# Designing a minibinder against a DVU3141 family protein

The target is a DVU3141 family protein from Desulfovibrionaceae, or possibly one domain of it.

Target sequence: MLFNDQVAALPEGSTQYFAESPFGPATIEAGALYLSGLGNECRSARVTQGTMSHRFALCKDEKGAWRFIPSVFESVSR

Starting binder: MRVEIFGEGIKKAKLLSLEEKENYVIVKLRVIDEDNKVHEPTLKIYIGEDGRVRKVIADDDIVKDAGIAKGTLFIILSKQ

Every structure and outcome here is a model's prediction, plausible but never checked by measurement.

1. We begin with V3I/E8Y/L15Y, compared with the reference, meaning the best binder so far. The binder's V3 grazes target F73, L15 rests against it, and E8 forms a salt bridge with target R67. This mutant is predicted to engage the target about as strongly as the reference, which we keep. I3 and Y15 only brush F73, while Y8 lies against target F68, I69 and P70 and hydrogen-bonds to the F68 backbone. Those contacts may offset the lost bridge.

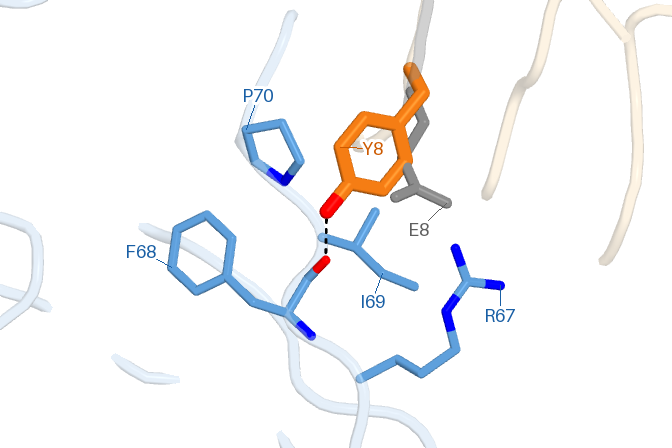
E8Y beside target R67, F68, I69 and P70, with the old side chain gray, the new one orange and target residues blue. In every panel, a dashed line is a polar contact in that particular model; the text goes by what most predictions agree on, which may be fewer bonds.

2. Next comes E8V/R52H. E8 pairs with target R67, and the binder's loop residue R52 leans on target L35. Predicted affinity stands roughly level with the reference, so neither substitution is kept. V8 touches target I69, and H52 finds no lasting partner. Again the salt bridge to R67 looks dispensable.

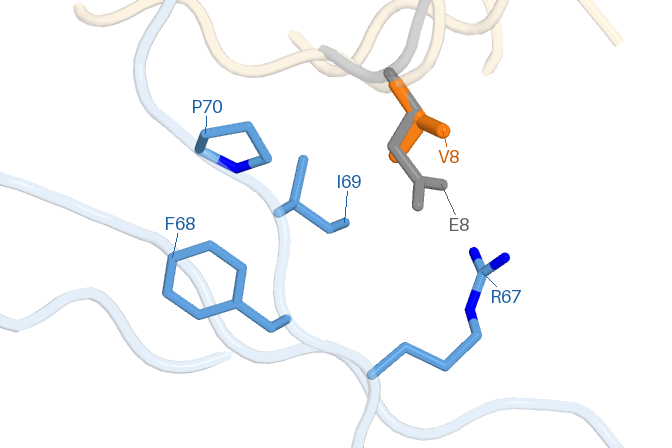
E8V with target R67, F68, I69 and P70.

3. Now take R2Y/D65L. R2 has no steady partner. D65, in binder strand 7, hydrogen-bonds to target S36 and N40 and the backbone of G37 and L38, and also nestles against L38. Predicted binding deteriorates sharply, and the reference stays. The model cannot place this mutant reliably. Leucine's side chain cannot accept hydrogen bonds, which makes D65L the likelier culprit, though it is not tested alone.

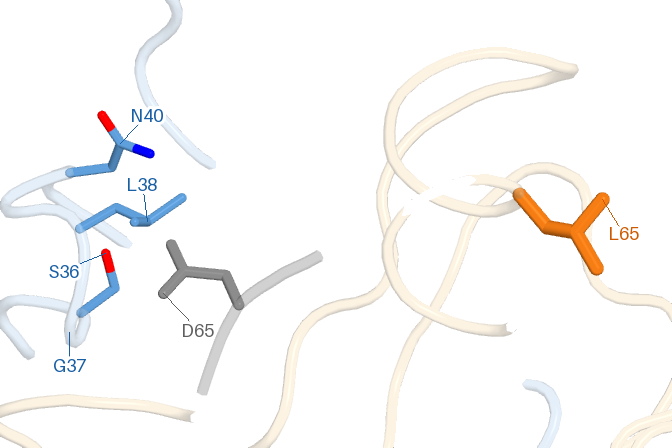
D65L, overlaid on the earlier design's pose, with target S36, G37, L38 and N40.

4. E4G/F6E alters binder strand 1. E4 forms a salt bridge with target R55, and F6 sits among target R55, F56, A57, I69, P70 and S71. The model expects a loss in affinity, so we discard both substitutions. Its pose is too uncertain to read contacts from. Plausibly, glycine gives up the charge pair and loosens the strand, while glutamate puts a charge on a largely nonpolar patch.

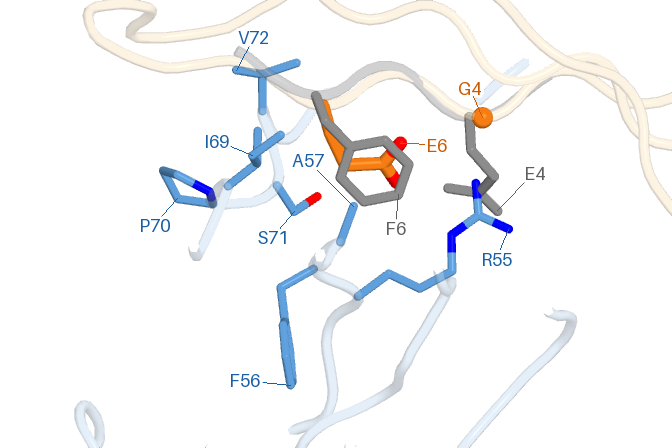
F6E and E4G with target R55, F56, A57, I69, P70 and S71.

5. In I5W/K70Y, we replace I5, which pairs its backbone with target V72 and touches V72 and F73, and the loop residue K70, which forms a salt bridge with target E12. Computed affinity slips, and the reference holds. No dependable pose emerges. Tryptophan may be too bulky beside the paired backbones, or tyrosine may suit E12 poorly; we cannot tell which.

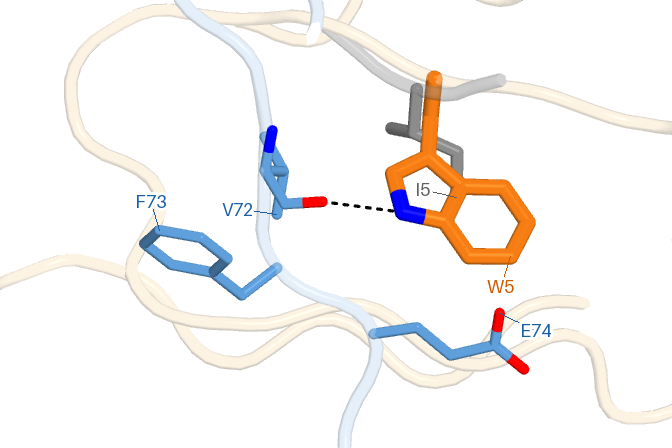
I5W with target V72, F73 and E74.

6. Consider G67L/F74I. G67, in binder strand 7, skims target Y34 and S36, and F74, in strand 8, lies against target Y34 and S44. This mutant is predicted to engage the target less strongly than the reference, and is dropped. Its placement is unresolved. Leucine may crowd a spot where glycine fits, and isoleucine lacks the flat ring that meets Y34.

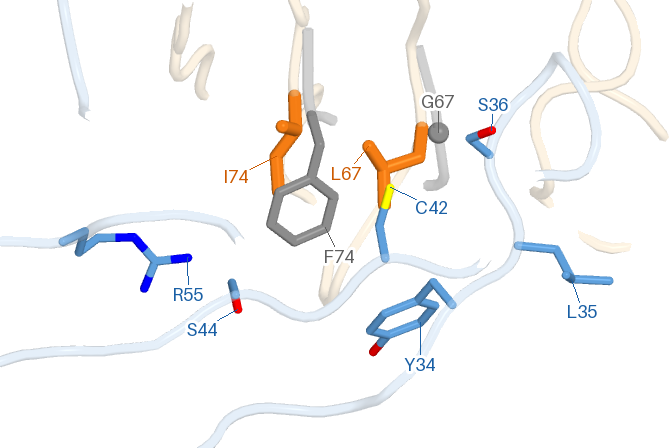
G67L and F74I with target Y34, L35, S36 and S44.

7. K12V is a single substitution in binder strand 2, where K12 makes only glancing contact with target V72 and E74. Predicted affinity stands above that of the reference, and this mutant takes its place. V12 settles against target E74. Valine favors strand geometry, so it may also steady its neighbor A13, whose backbone bonds to the target. Here, at least, we can credit one substitution.

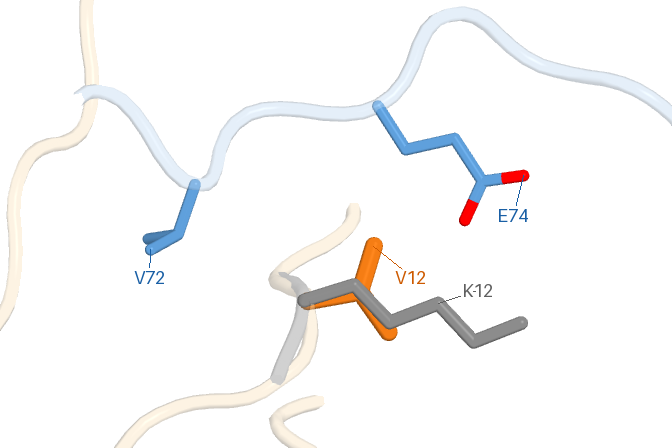
K12V with target V72 and E74.

8. We turn to E8R/I10V. E8 pairs with target R67 and now also touches I69, while the loop residue I10 contacts target V72. Predicted binding is essentially unchanged, and we stay with the reference. V10 still reaches V72. R8 brings a like charge near R67 but hydrogen-bonds to the target's F68 backbone, and binder R2 no longer sits near the like charge of target R55. These effects may cancel.

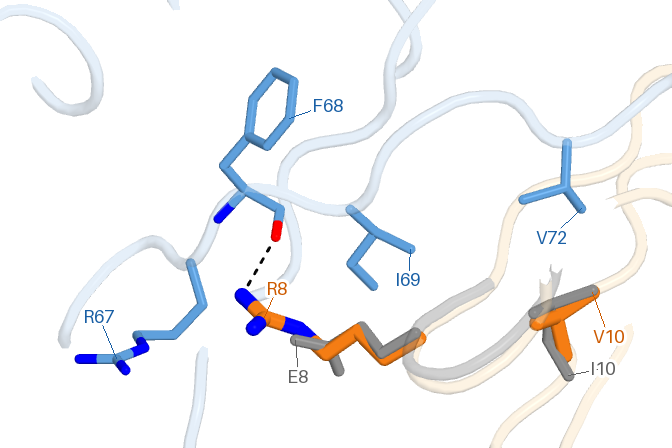
E8R and I10V with target R67, F68, I69 and V72.

9. E8M/F74Y replaces E8, with its contacts to target R67 and I69, and F74, which rests on target Y34 and S44. The model expects a gain in affinity, and this becomes the reference. M8 lies along target I69 and P70, Y74 retains the old ring's partners, and binder I76 now meets I69. Fuller nonpolar contact could explain the gain, but other hydrophobic residues at position 8 came with none, so Y74 may matter as much.

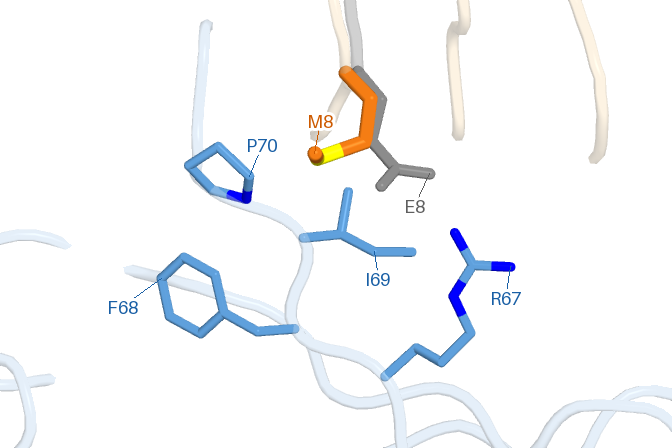
E8M with target R67, F68, I69 and P70.

10. With K14R/D65Q, we change K14, which brushes target E74, and D65, the hydrogen-bonding partner of target residues S36 to L38 and N40. Computed affinity falls, so neither is kept. R14 grazes target F73, and Q65 touches S36 and N40 without aspartate's hydrogen bonds. Elsewhere, binder A69 and I76 gain contact with target Y34 and C59, while binder M8 and K70 ease away from target P70 and E12. The site probably needs aspartate's short reach and charge.

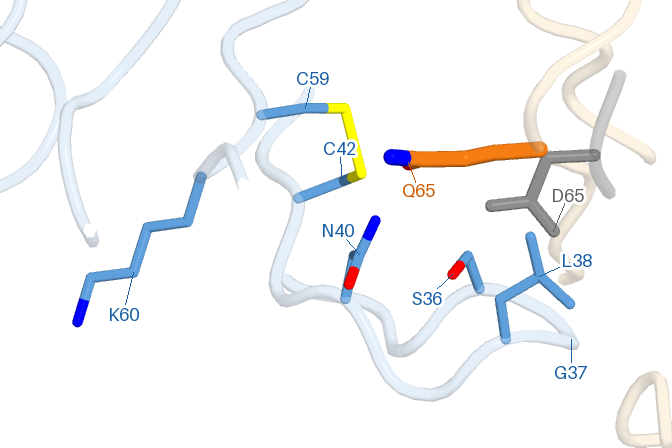
D65Q with target S36, G37, L38 and N40.

11. Next is F6Y/K64H/K70N. F6 occupies the patch around target F56 and I69, K64 just reaches target L38, and K70 forms its salt bridge with target E12. This mutant is predicted to engage the target more strongly, and becomes our reference. Y6 keeps the old ring's contacts, H64 rests on L38, and N70 hydrogen-bonds to E12. Binder D65 loses its bond to target N40, and binder I76 loosens from target I69. Closer contact with L38 may help, but the substitutions cannot be separated.

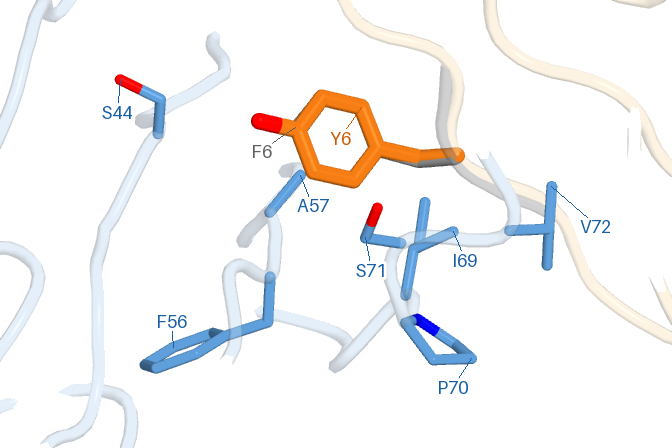
F6Y with target F56, A57, I69, P70 and S71.

12. Now E4K/V12P. E4 holds the salt bridge to target R55, and V12 sits against target E74. Predicted affinity stands far below that of the reference, which remains. K4 puts a positive charge beside R55, P12 barely reaches target V72, and binder A13 loses its backbone bond to E74. Charge repulsion and proline's distortion of the strand probably both contribute.

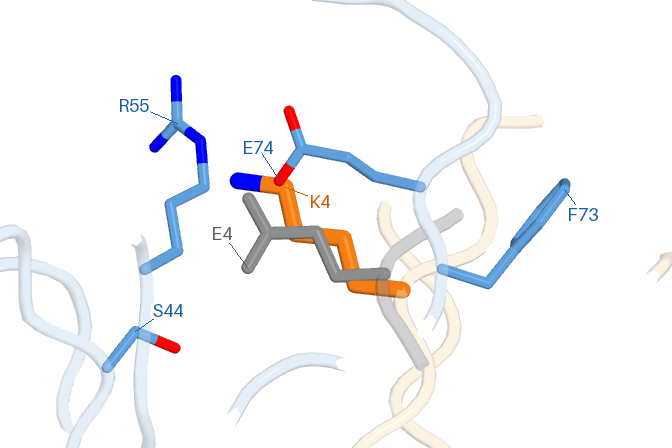
E4K with target S44, R55, F73 and E74.

13. E4R/R52S again replaces the partner of target R55, along with R52, which by now only skims target L35. Predicted binding deteriorates, and we set the mutant aside. R4 lies against R55, like charge beside like charge, and S52 has no steady contact. Since losing the contact at position 52 was tolerated earlier, the charge reversal is the likelier cause.

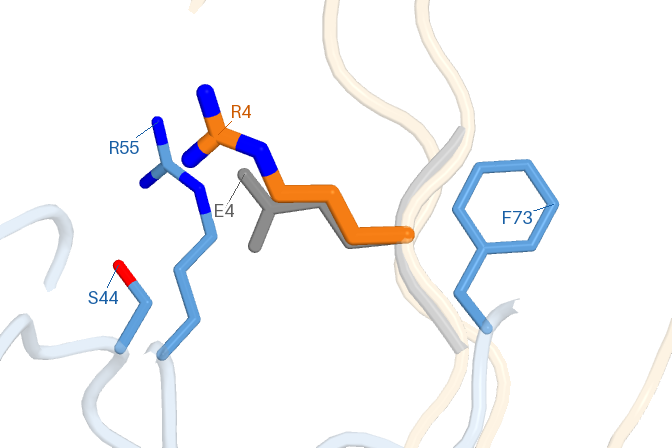
E4R with target S44, R55 and F73.

14. V3M/E4D changes neighbors in binder strand 1: V3, which grazes target F73, and E4, paired with target R55. The model expects a gain in affinity, and both are carried forward. M3 reaches onto F73, and D4 keeps the salt bridge while hydrogen-bonding to target S71. The binder's I5 backbone also bonds to S71, and D65 regains target N40, though H64 loosens from target L38. The shorter acid and longer hydrophobic side chain may together seat the strand more snugly.

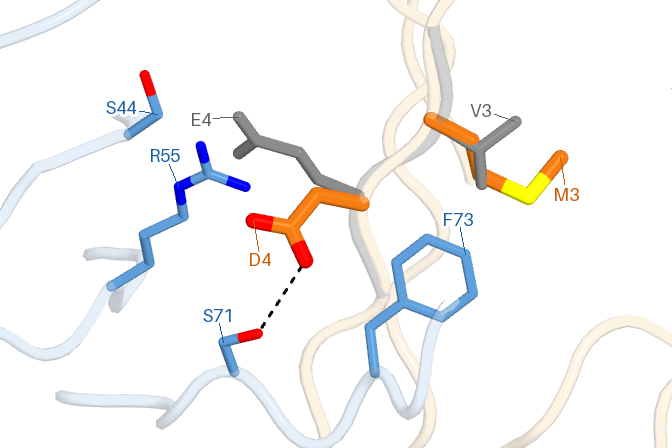
E4D and V3M with target S44, R55, S71 and F73.

15. Take V12T/A13G, in binder strand 2. V12 touches target E74, and A13 makes backbone hydrogen bonds with target V72 and E74. Computed affinity drops steeply, and the reference stands. T12 bonds to the target's F73 backbone, but G13 keeps only the E74 link. Binder D4 and I5 lose their bonds to target S71, and I5 its backbone bond to F73, although I5 and H64 gain contact with target V72 and L38. Flexible glycine may unsettle the backbone pairing, though threonine could share the blame.

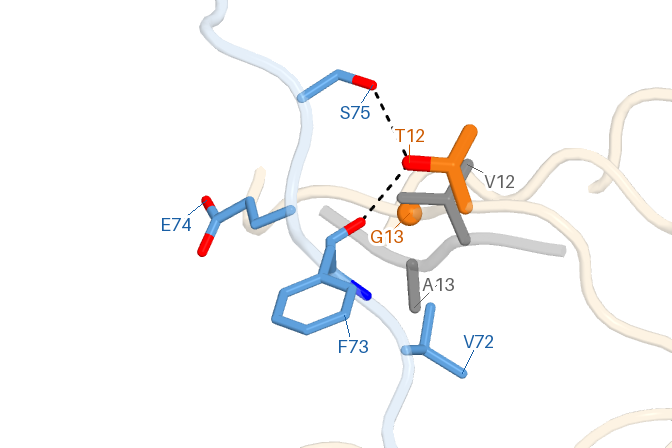
A13G and V12T with target V72, F73, E74 and S75.

16. Y6M/Y74D replaces Y6, which covers target F56, A57 and I69 to S71, and Y74, which meets target Y34 and S44. This mutant is predicted to engage the target far less strongly, and is not kept. The model finds no trustworthy arrangement. Methionine probably cannot match a ring's broad surface, and aspartate puts a small, charged group where a ring met Y34.

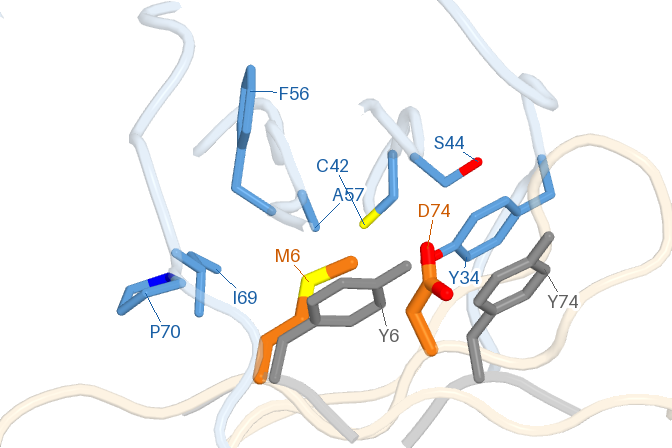
Y6M and Y74D, overlaid on the earlier design's pose, with target Y34, S44, F56, A57, I69 and P70.

17. In L15E/I76T, we replace L15, which rests on target F73, and I76, which lightly touches target Y34, C42, C59 and I69. Predicted affinity stands above that of the reference, so we adopt both. E15 still lies against F73, and T76 only grazes I69. Binder H64 returns to target L38, while binder A69 leaves target Y34. These contacts do not readily explain the gain.

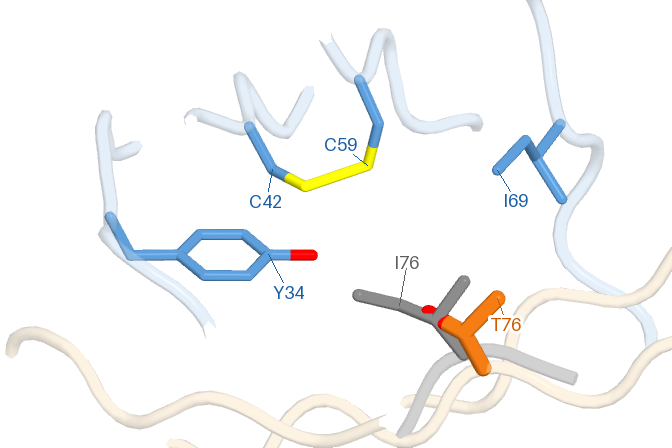
I76T with target Y34, C42, C59 and I69.

That mutant is the best overall, carrying V3M/E4D/F6Y/E8M/K12V/L15E/K64H/K70N/F74Y/I76T. It is predicted to bind far better than the starting design, and the model is confident of its interface.

Final binder: MRMDIYGMGIKVAKELSLEEKENYVIVKLRVIDEDNKVHEPTLKIYIGEDGRVRKVIADDDIVHDAGIANGTLYITLSKQ

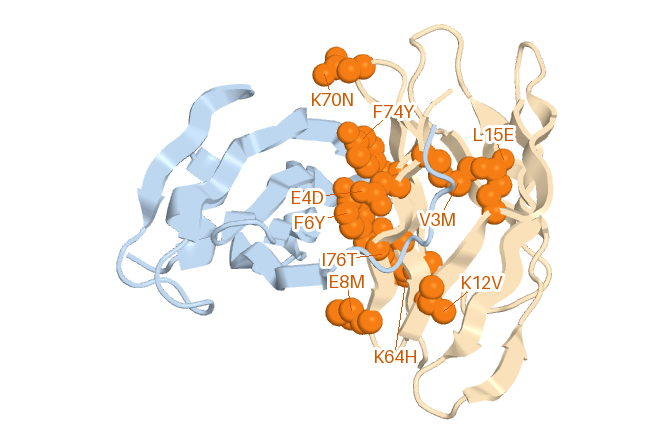
The final complex, with the target pale blue, the binder pale orange and side chains that differ from the start as orange spheres.

So what does this target want? Most substitutions came in groups, so single positions are largely read by inference. The predictions favor a binder whose I5, G7 and A13 pair through their backbones with target P70 to E74, with A66 doing likewise at target G37. Around that frame, they favor aromatic rings at binder position 6, against target F56, A57 and I69 to S71, and at position 74, against target Y34 and S44. They favor an acid at position 4 for target R55, with aspartate also reaching S71, and aspartate at 65 for target S36 to L38 and N40. Valine suits position 12, beside target E74, and methionine at 3 fits against target F73.

Binder positions 8, 15 and 52 look more forgiving, and the salt bridges to target R67 and E12 appear replaceable. The predictions argue against a positive charge facing target R55, proline or glycine at binder positions 12 and 13, replacing D65 and giving up either ring, and more tentatively against added bulk at positions 5 and 67.